The target was a Type I restriction enzyme HsdR N-terminal domain-containing protein from Bacteroidota.

Target sequence: MNLPLKYPLFNTKLKKQKDQTFIFDEVRKKWLLLTPEEWVRQHLIHFLVREKKYPASLISIEKEITLNDLKKRYDIVIYNKQLMPVVVIECKAPYIELDKNVVEQALRYNLIIKAKYLMISNGVSDITFDSLNQVVNLPDHAEL

Starting minibinder sequence: NDRYVRRVAARMTDKELAALMARLKRRMERISAEIEALKKIGGGAARRRIRELKREYRRVERVYAHAYLEKIAIQVMQ

In silico complex, binder last:
Amino acid sequence: MNLPLKYPLFNTKLKKQKDQTFIFDEVRKKWLLLTPEEWVRQHLIHFLVREKKYPASLISIEKEITLNDLKKRYDIVIYNKQLMPVVVIECKAPYIELDKNVVEQALRYNLIIKAKYLMISNGVSDITFDSLNQVVNLPDHAEL
Amino acid sequence: NDRYVRRVAARMTDKELAALMARLKRRMERISAEIEALKKIGGGAARRRIRELKREYRRVERVYAHAYLEKIAIQVMQ
């Protein structure tokens, strides 16, 4: 497979309608238009739930957050058990390189929400930063 | 335009899609390298060329994305 994802494969449900492919989102229980980025997002969410023990109910996708009249839409926001936003994740298509510009833009977005962790993933590679902008491993949900 | 690309990709075999993706990937890499070289040169002519290259990159990337998705569909649905 060209550009295989680093996350474990799972039984994805795909269907074709009029030359478009759709993927079933098991968390939101709906069919989504499949894009390379959505392919990454679905596998990353599955990995978080199954391998890192993230409760699906604490994962928010395409979340708009308003802070001081500033509205920002985040790809994935993860909440801890106190319902505080603690992880922000940005997904990219697998063929998008995670270069310095991509990383710097994501770090600027985190200044608004100030999550404990920021993760950027193209599904082939990922990078996680802590609140001090140091590269770390993304913890299991119990440690958030 | 996207409908046409999707229809063409849907008729291709897995091997044809892999070959297409390899060619498009090399093209995207060459474009990226040229953009980075031009950023080091700077100036108005370099900036205009970078804008042209970014447009070409997006066109190539769109075709690559459709091929990538069709290859996934073949693998998962077979």

The structures and binding effects described here all came from prediction, not from measurement.

The first design carried the swap T13→S, and all told it was predicted to bind the target no differently from the starting sequence. Position 13 lay in a loop of the binder, where neither threonine nor serine kept up any contact with the target. The swap retained a hydroxyl and removed a methyl group that had no partner across the interface. The starting sequence remained the incumbent, the best design so far.

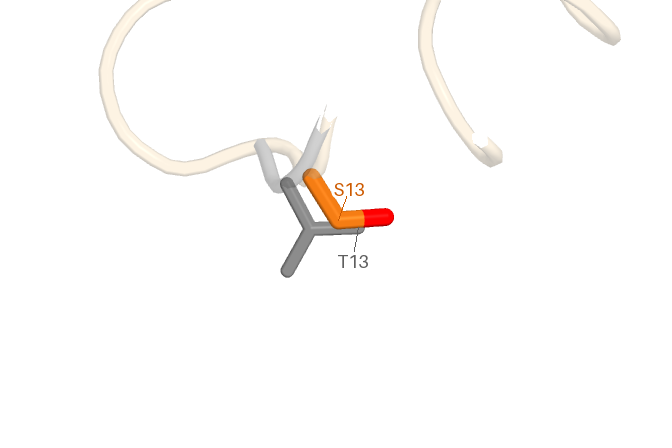
The binder's T13→S swap, with the old side chain in gray and the new one in orange; target residues are blue in the close-ups, but none is near enough to appear here. The close-ups each come from a single predicted structure, whose polar contacts are dashed; the text follows the consensus of the predictions, so the two can differ.

As far as predicted binding went, K71→M in the binder's third helix was beneficial. The lysine had only grazed the target's N2, whereas methionine packed against the target's M1 and L3. The binder's M21, on the second helix, also came to rest on those residues, and its Q75 gained a hydrogen bond to the backbone of the target's M1. Replacing a charged tip with a flexible, nonpolar one probably gave the target's hydrophobic N-terminus a surface to settle on. This design became the incumbent, and M71 was carried forward.

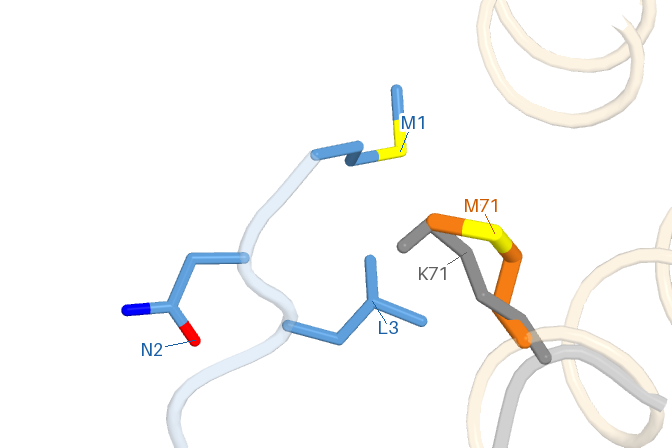
K71→M on the binder, with the target's M1, N2 and L3.

What M21→Y did to predicted binding, relative to the new incumbent, was reduce it sharply. Methionine at this position in the binder's second helix had packed on the target's M1 and L3. With tyrosine, the binder could not be placed reliably on the target, so there were no new contacts to interpret. A broad, rigid ring may have been unable to fit where a pliable chain had, though that remained a guess. M21 was kept.

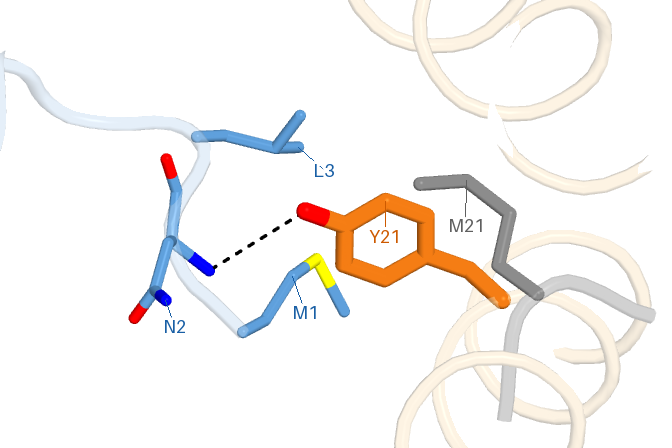
M21→Y on the binder, beside the target's M1, N2 and L3.

Given Y68→S in the third helix, modelled binding dropped steeply. The tyrosine had lain against the target's L3, P36 and P94, bridging parts of the chain that were far apart in sequence. Serine instead made a hydrogen bond to the backbone of the target's N2, and the binder shifted its position. Its I72 picked up the target's M1, but its A18 lost that residue and its M21 lost both M1 and L3. The new hydrogen bond was apparently a poor return for so much nonpolar packing, and the incumbent stood.

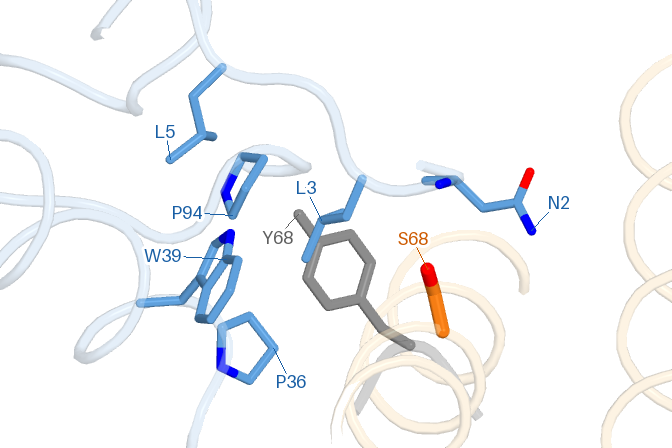
Y68→S on the binder, among the target's N2, L3, L5, P36, W39 and P94.

The L69→V design, altered one position further along the same helix, was predicted to bind much more strongly. Leucine had packed on the target's L34, T35 and P36, and valine packed on the very same residues. The only other difference was that the binder's I72 lost touch with the target's L3, so the contacts did not explain the gain. One possibility was that the shorter side chain let the helix sit more comfortably against this stretch of the target while keeping the contact hydrophobic. This design took over as the incumbent, carrying both M71 and V69.

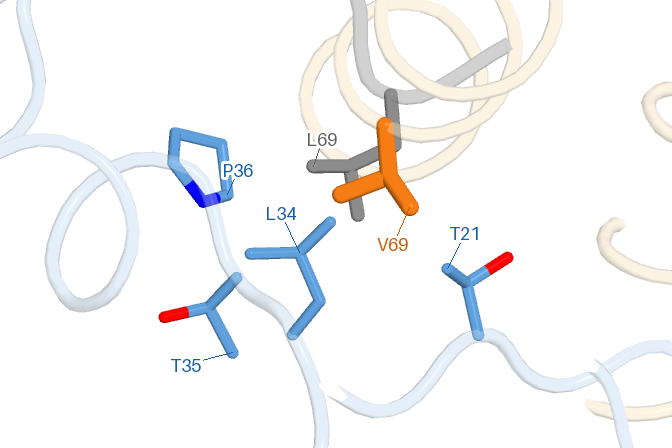
L69→V on the binder, with the target's T21, L34, T35 and P36.

For predicted binding, A10→Q in the binder's first helix was neutral. Alanine had packed on the target's D19, and glutamine did the same while adding a hydrogen bond to that residue's backbone. The binder's R3 and R6 also formed salt bridges with D19, and R6 hydrogen-bonded to its backbone. Polar contacts with a loop like this one have to compete with water, which may be why they added so little. The swap was not kept.

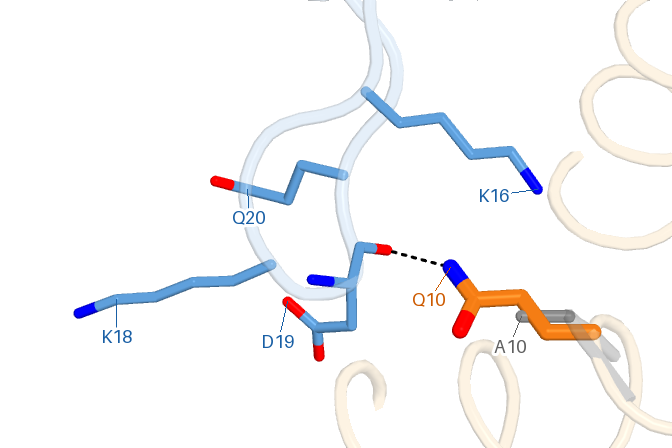
A10→Q on the binder, near the target's K16, K18, D19 and Q20.

Relative to the incumbent, A65→D did essentially nothing to computed binding. Alanine at this third-helix position had packed on the target's P36. Aspartate held that contact and added a hydrogen bond to the target's Y95, as did the binder's E61. Meanwhile the binder's I72 gained the target's L34, and its V69 lost the target's P36. The gains and losses may have cancelled, with the tyrosine giving the carboxylate a polar partner in otherwise nonpolar surroundings. Alanine stayed.

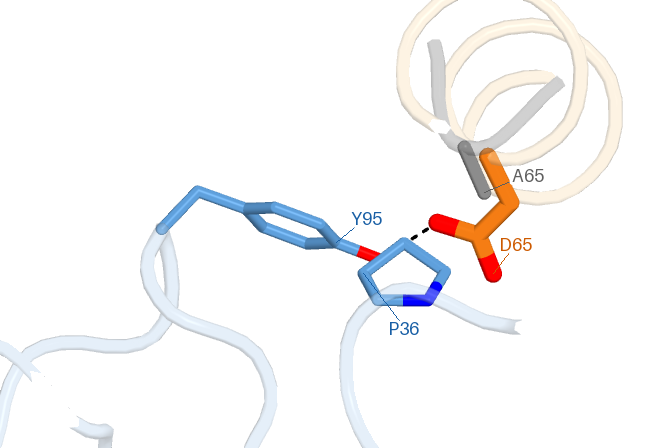
A65→D on the binder, with the target's P36 and Y95.

With M77→L, near the end of the third helix, predicted binding stayed level. Methionine had lain along the target's L14, K15 and K16, in a strand, and leucine kept L14 and K16 but no longer reached K15. Lysines have long aliphatic stems on which a hydrophobic side chain can rest, and either residue seemed able to use that surface. The incumbent retained M77.

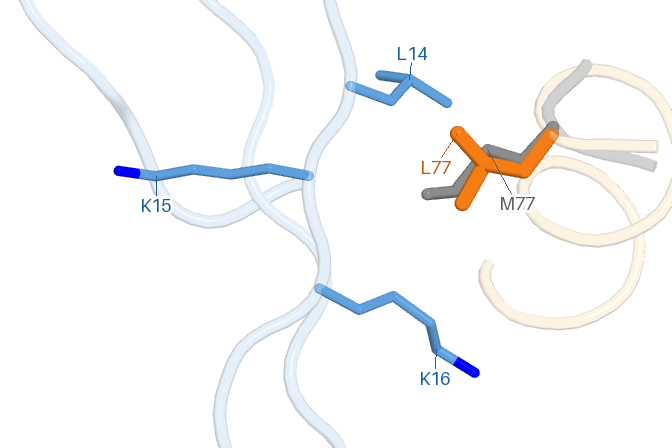
M77→L on the binder, alongside the target's L14, K15 and K16.

Overall, the R7→L design was expected to bind no differently from the incumbent. The arginine, in the binder's first helix, had only brushed the target's D19, and leucine packed against it. A charged aspartate offers little nonpolar surface to bury, so the closer contact was presumably worth little. The swap was set aside.

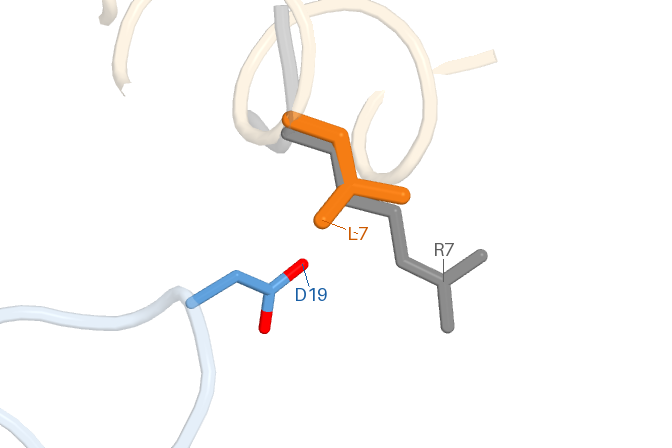
R7→L on the binder, with the target's D19.

Y68→L was detrimental to predicted binding, although less so than serine had been at that position. Where tyrosine had packed on the target's L3, P36 and P94, leucine kept only P36 and picked up the target's Y95. The binder's M71 also came away from the target's M1 and L3. Leucine supplied hydrophobic character, but it seemed to lack the reach and flat face needed to span the site and support the packing around the target's N-terminus. Y68 remained.

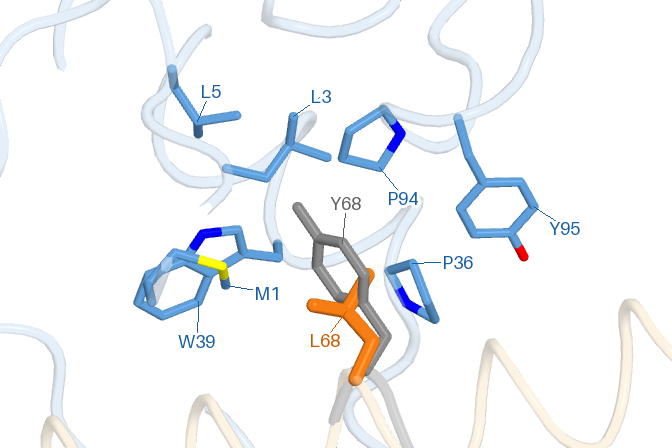
Y68→L on the binder, among the target's M1, L3, L5, P36, W39, P94 and Y95.

The effect of R11→K on modelled binding was essentially nil. Arginine at this first-helix position had formed a salt bridge with the target's D19, while lysine, despite carrying the same charge, found no lasting partner. That the bridge could go without a penalty suggested it had contributed little, as is common for ion pairs open to solvent. The incumbent was unchanged.

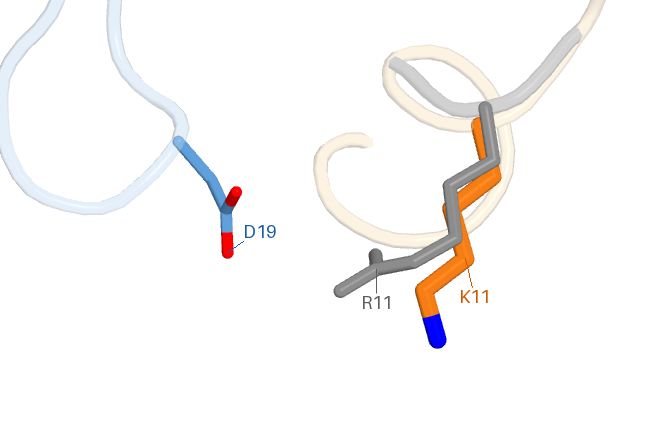
R11→K on the binder, with the target's D19.

Predicted binding held level with E61→D in the third helix. Glutamate had packed on the target's Y95, and aspartate, shorter by a methylene, hydrogen-bonded to it instead. Tyrosine offers both a ring to lean on and a polar hydroxyl, and the two ways of engaging it appeared to be worth about the same. E61 was retained.

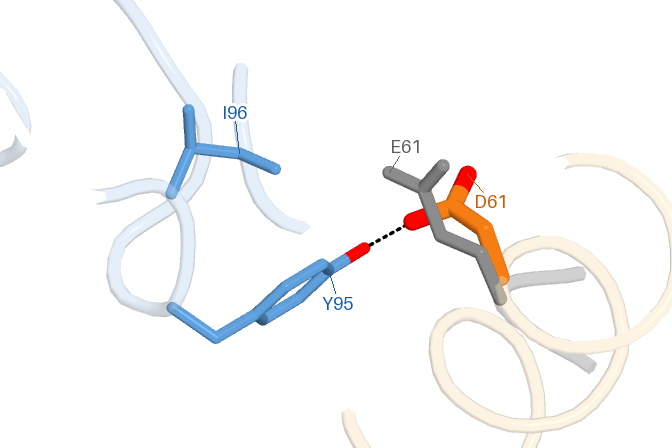
E61→D on the binder, near the target's Y95 and I96.

The A65→V design was predicted to bind far more weakly than the incumbent. Alanine had sat against the target's P36, but with valine no trustworthy arrangement of the complex emerged. Added size alone was an unlikely cause, since aspartate had been tolerated here. Valine branches at the β-carbon, putting bulk right beside the helix backbone, and that shape may have crowded the proline where aspartate could turn toward the target's Y95. Without a reliable structure, this could only be conjecture. The swap was dropped.

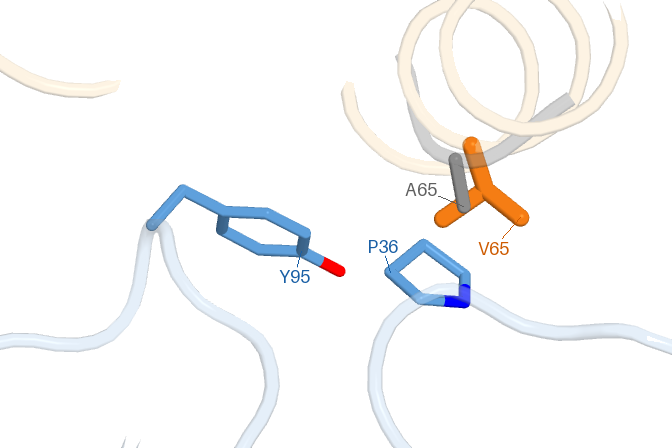
A65→V on the binder, with the target's P36 and Y95.

In terms of computed binding, Y68→E was severely detrimental. The tyrosine's packing on the target's L3, P36 and P94 gave way to a glancing contact with the target's N2, and the binder moved. Its R6 traded packing on the target's Q20 for a hydrogen bond to it and packed on the target's L33, while its A10 made a backbone hydrogen bond to the target's K16. Its Y64 lost the target's Y95, however, and its E70 lost the salt bridge to the target's K16. A carboxylate is costly to bury among leucine and proline side chains, which probably helped to displace the binder. The incumbent stood.

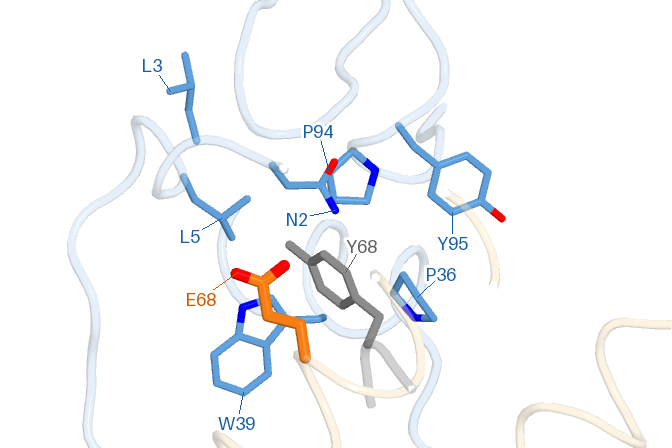
Y68→E on the binder, among the target's N2, L3, L5, P36, W39, P94 and Y95.

What A73→S did to predicted binding was next to nothing. Alanine, in the third helix, had been in only faint contact with the target's K16 and T21, and serine made a hydrogen bond to that threonine. There was evidently room for a hydroxyl, but its new bond may have done no more than replace one to water. A73 stayed.

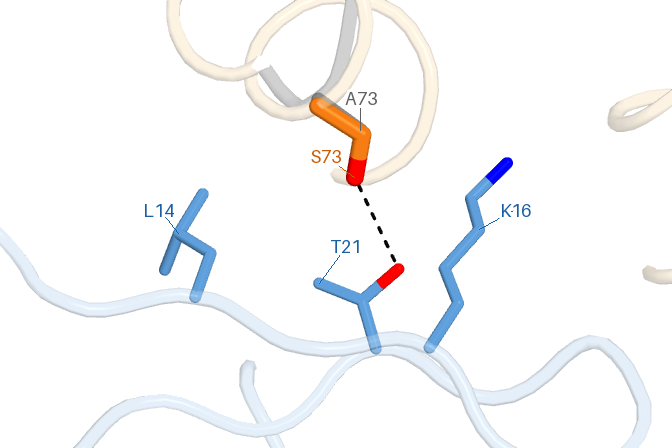
A73→S on the binder, near the target's L14, K16 and T21.

Given A22→E in the binder's second helix, expected binding stayed where it was. Alanine had just skimmed the target's M1, and glutamate made no persistent contact with the target. Although next in sequence to the binder's M21, this position probably faced enough solvent to take a charge without disturbing the interface. The swap was not carried forward.

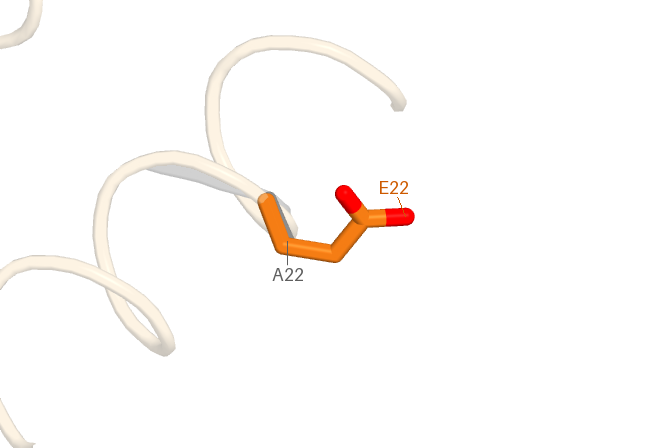
A22→E on the binder, with no target residue near enough to be drawn.

All told, the R11→E design was predicted to bind about as well as the incumbent. Reversing the charge removed the salt bridge to the target's D19 and left the glutamate without a regular partner, while the binder's R6 formed its own bridge to D19. That may have compensated, but together with the lysine result it suggested that little depended on position 11. R11 remained.

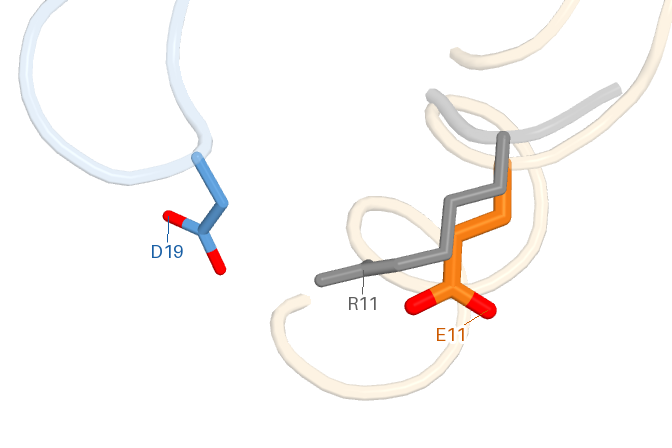
R11→E on the binder, with the target's D19.

As far as modelled binding was concerned, Y68→M was detrimental, though not on the scale of serine or glutamate. Methionine preserved the tyrosine's contacts with the target's L3, P36 and P94 and added the target's Y95. The binder's I72 regained the target's L3, and its M77 lost the target's K15. The contacts alone hardly accounted for the decline. Aromatic rings stack well against prolines, and a thin, flexible chain might touch the same residues without filling the space as well. That reading fitted the whole series at this position, in which nonpolar replacements cost less than polar ones and none matched tyrosine. Y68 was kept.

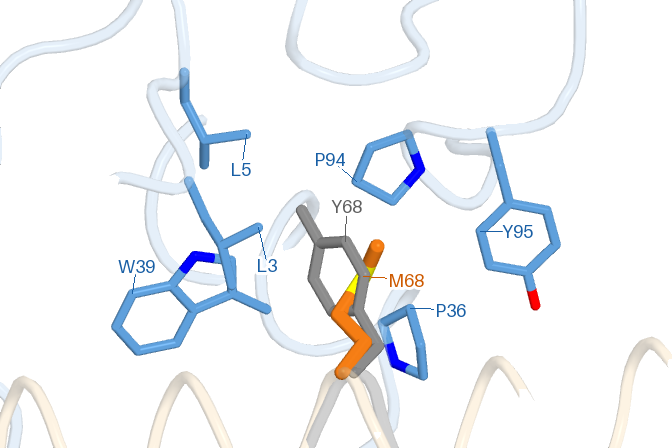
Y68→M on the binder, among the target's L3, L5, P36, W39, P94 and Y95.

Against the incumbent, R6→M made essentially no difference to predicted binding. Arginine, in the first helix, had packed on the target's Q20, whereas methionine only grazed the target's D19. Elsewhere, the binder's M28 gained a contact with the target's Y95. Like the other swaps in this helix, it suggested that contacts with the target's D19 and Q20 were easily exchanged or spared. The swap was not adopted.

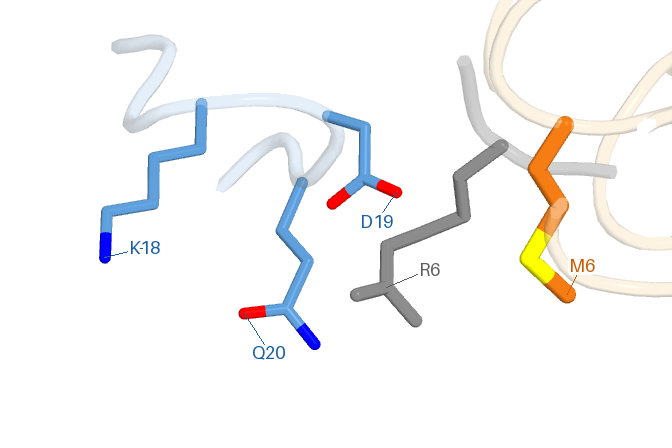
R6→M on the binder, near the target's K18, D19 and Q20.

The best design overall was therefore the one that combined K71→M and L69→V. It was predicted to bind far better than the starting sequence, and its interface was modelled with confidence.

Final minibinder sequence: NDRYVRRVAARMTDKELAALMARLKRRMERISAEIEALKKIGGGAARRRIRELKREYRRVERVYAHAYVEMIAIQVMQ

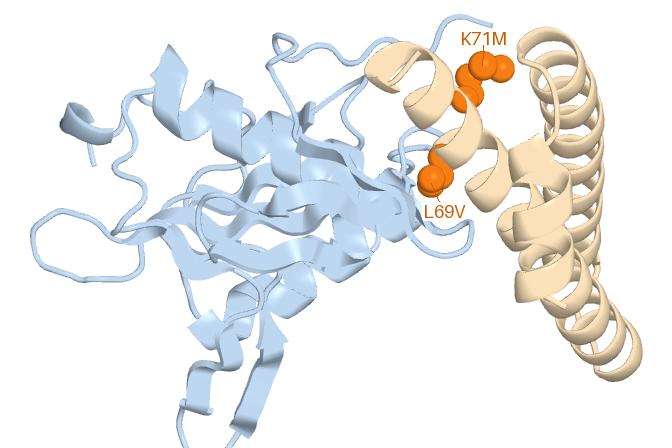
The whole final complex, with the target in pale blue, the binder in pale orange, and the side chains that differ from the start, V69 and M71, as orange spheres.

For this target, the predictions favored a largely hydrophobic interface carried by the binder's third helix. They preferred an aromatic ring at 68, where tyrosine spanned the target's L3, P36 and P94, and a compact valine over leucine at 69, against the target's L34, T35 and P36. Flexible, nonpolar methionines at 71 and 21 suited the target's N-terminus. Position 65, against the target's P36, accepted alanine or aspartate, and position 77 took methionine or leucine along the target's strand at L14 to K16. The binder's Y64, I72 and V76 packed on the target's Y95, W39 and L14, respectively, while its E70 paired with the target's K16 and its Q75 with the backbone of the target's M1, but none of these positions was varied.

The predictions argued against replacing Y68, above all with a small polar or acidic residue, and against tyrosine at 21 or β-branched valine at 65. They were indifferent to the swaps tried around the target's D19 and to extra hydrogen bonds to its T21 or Y95. What they favored was nonpolar side chains of the right shape against the target's N-terminus and the surface around its P36.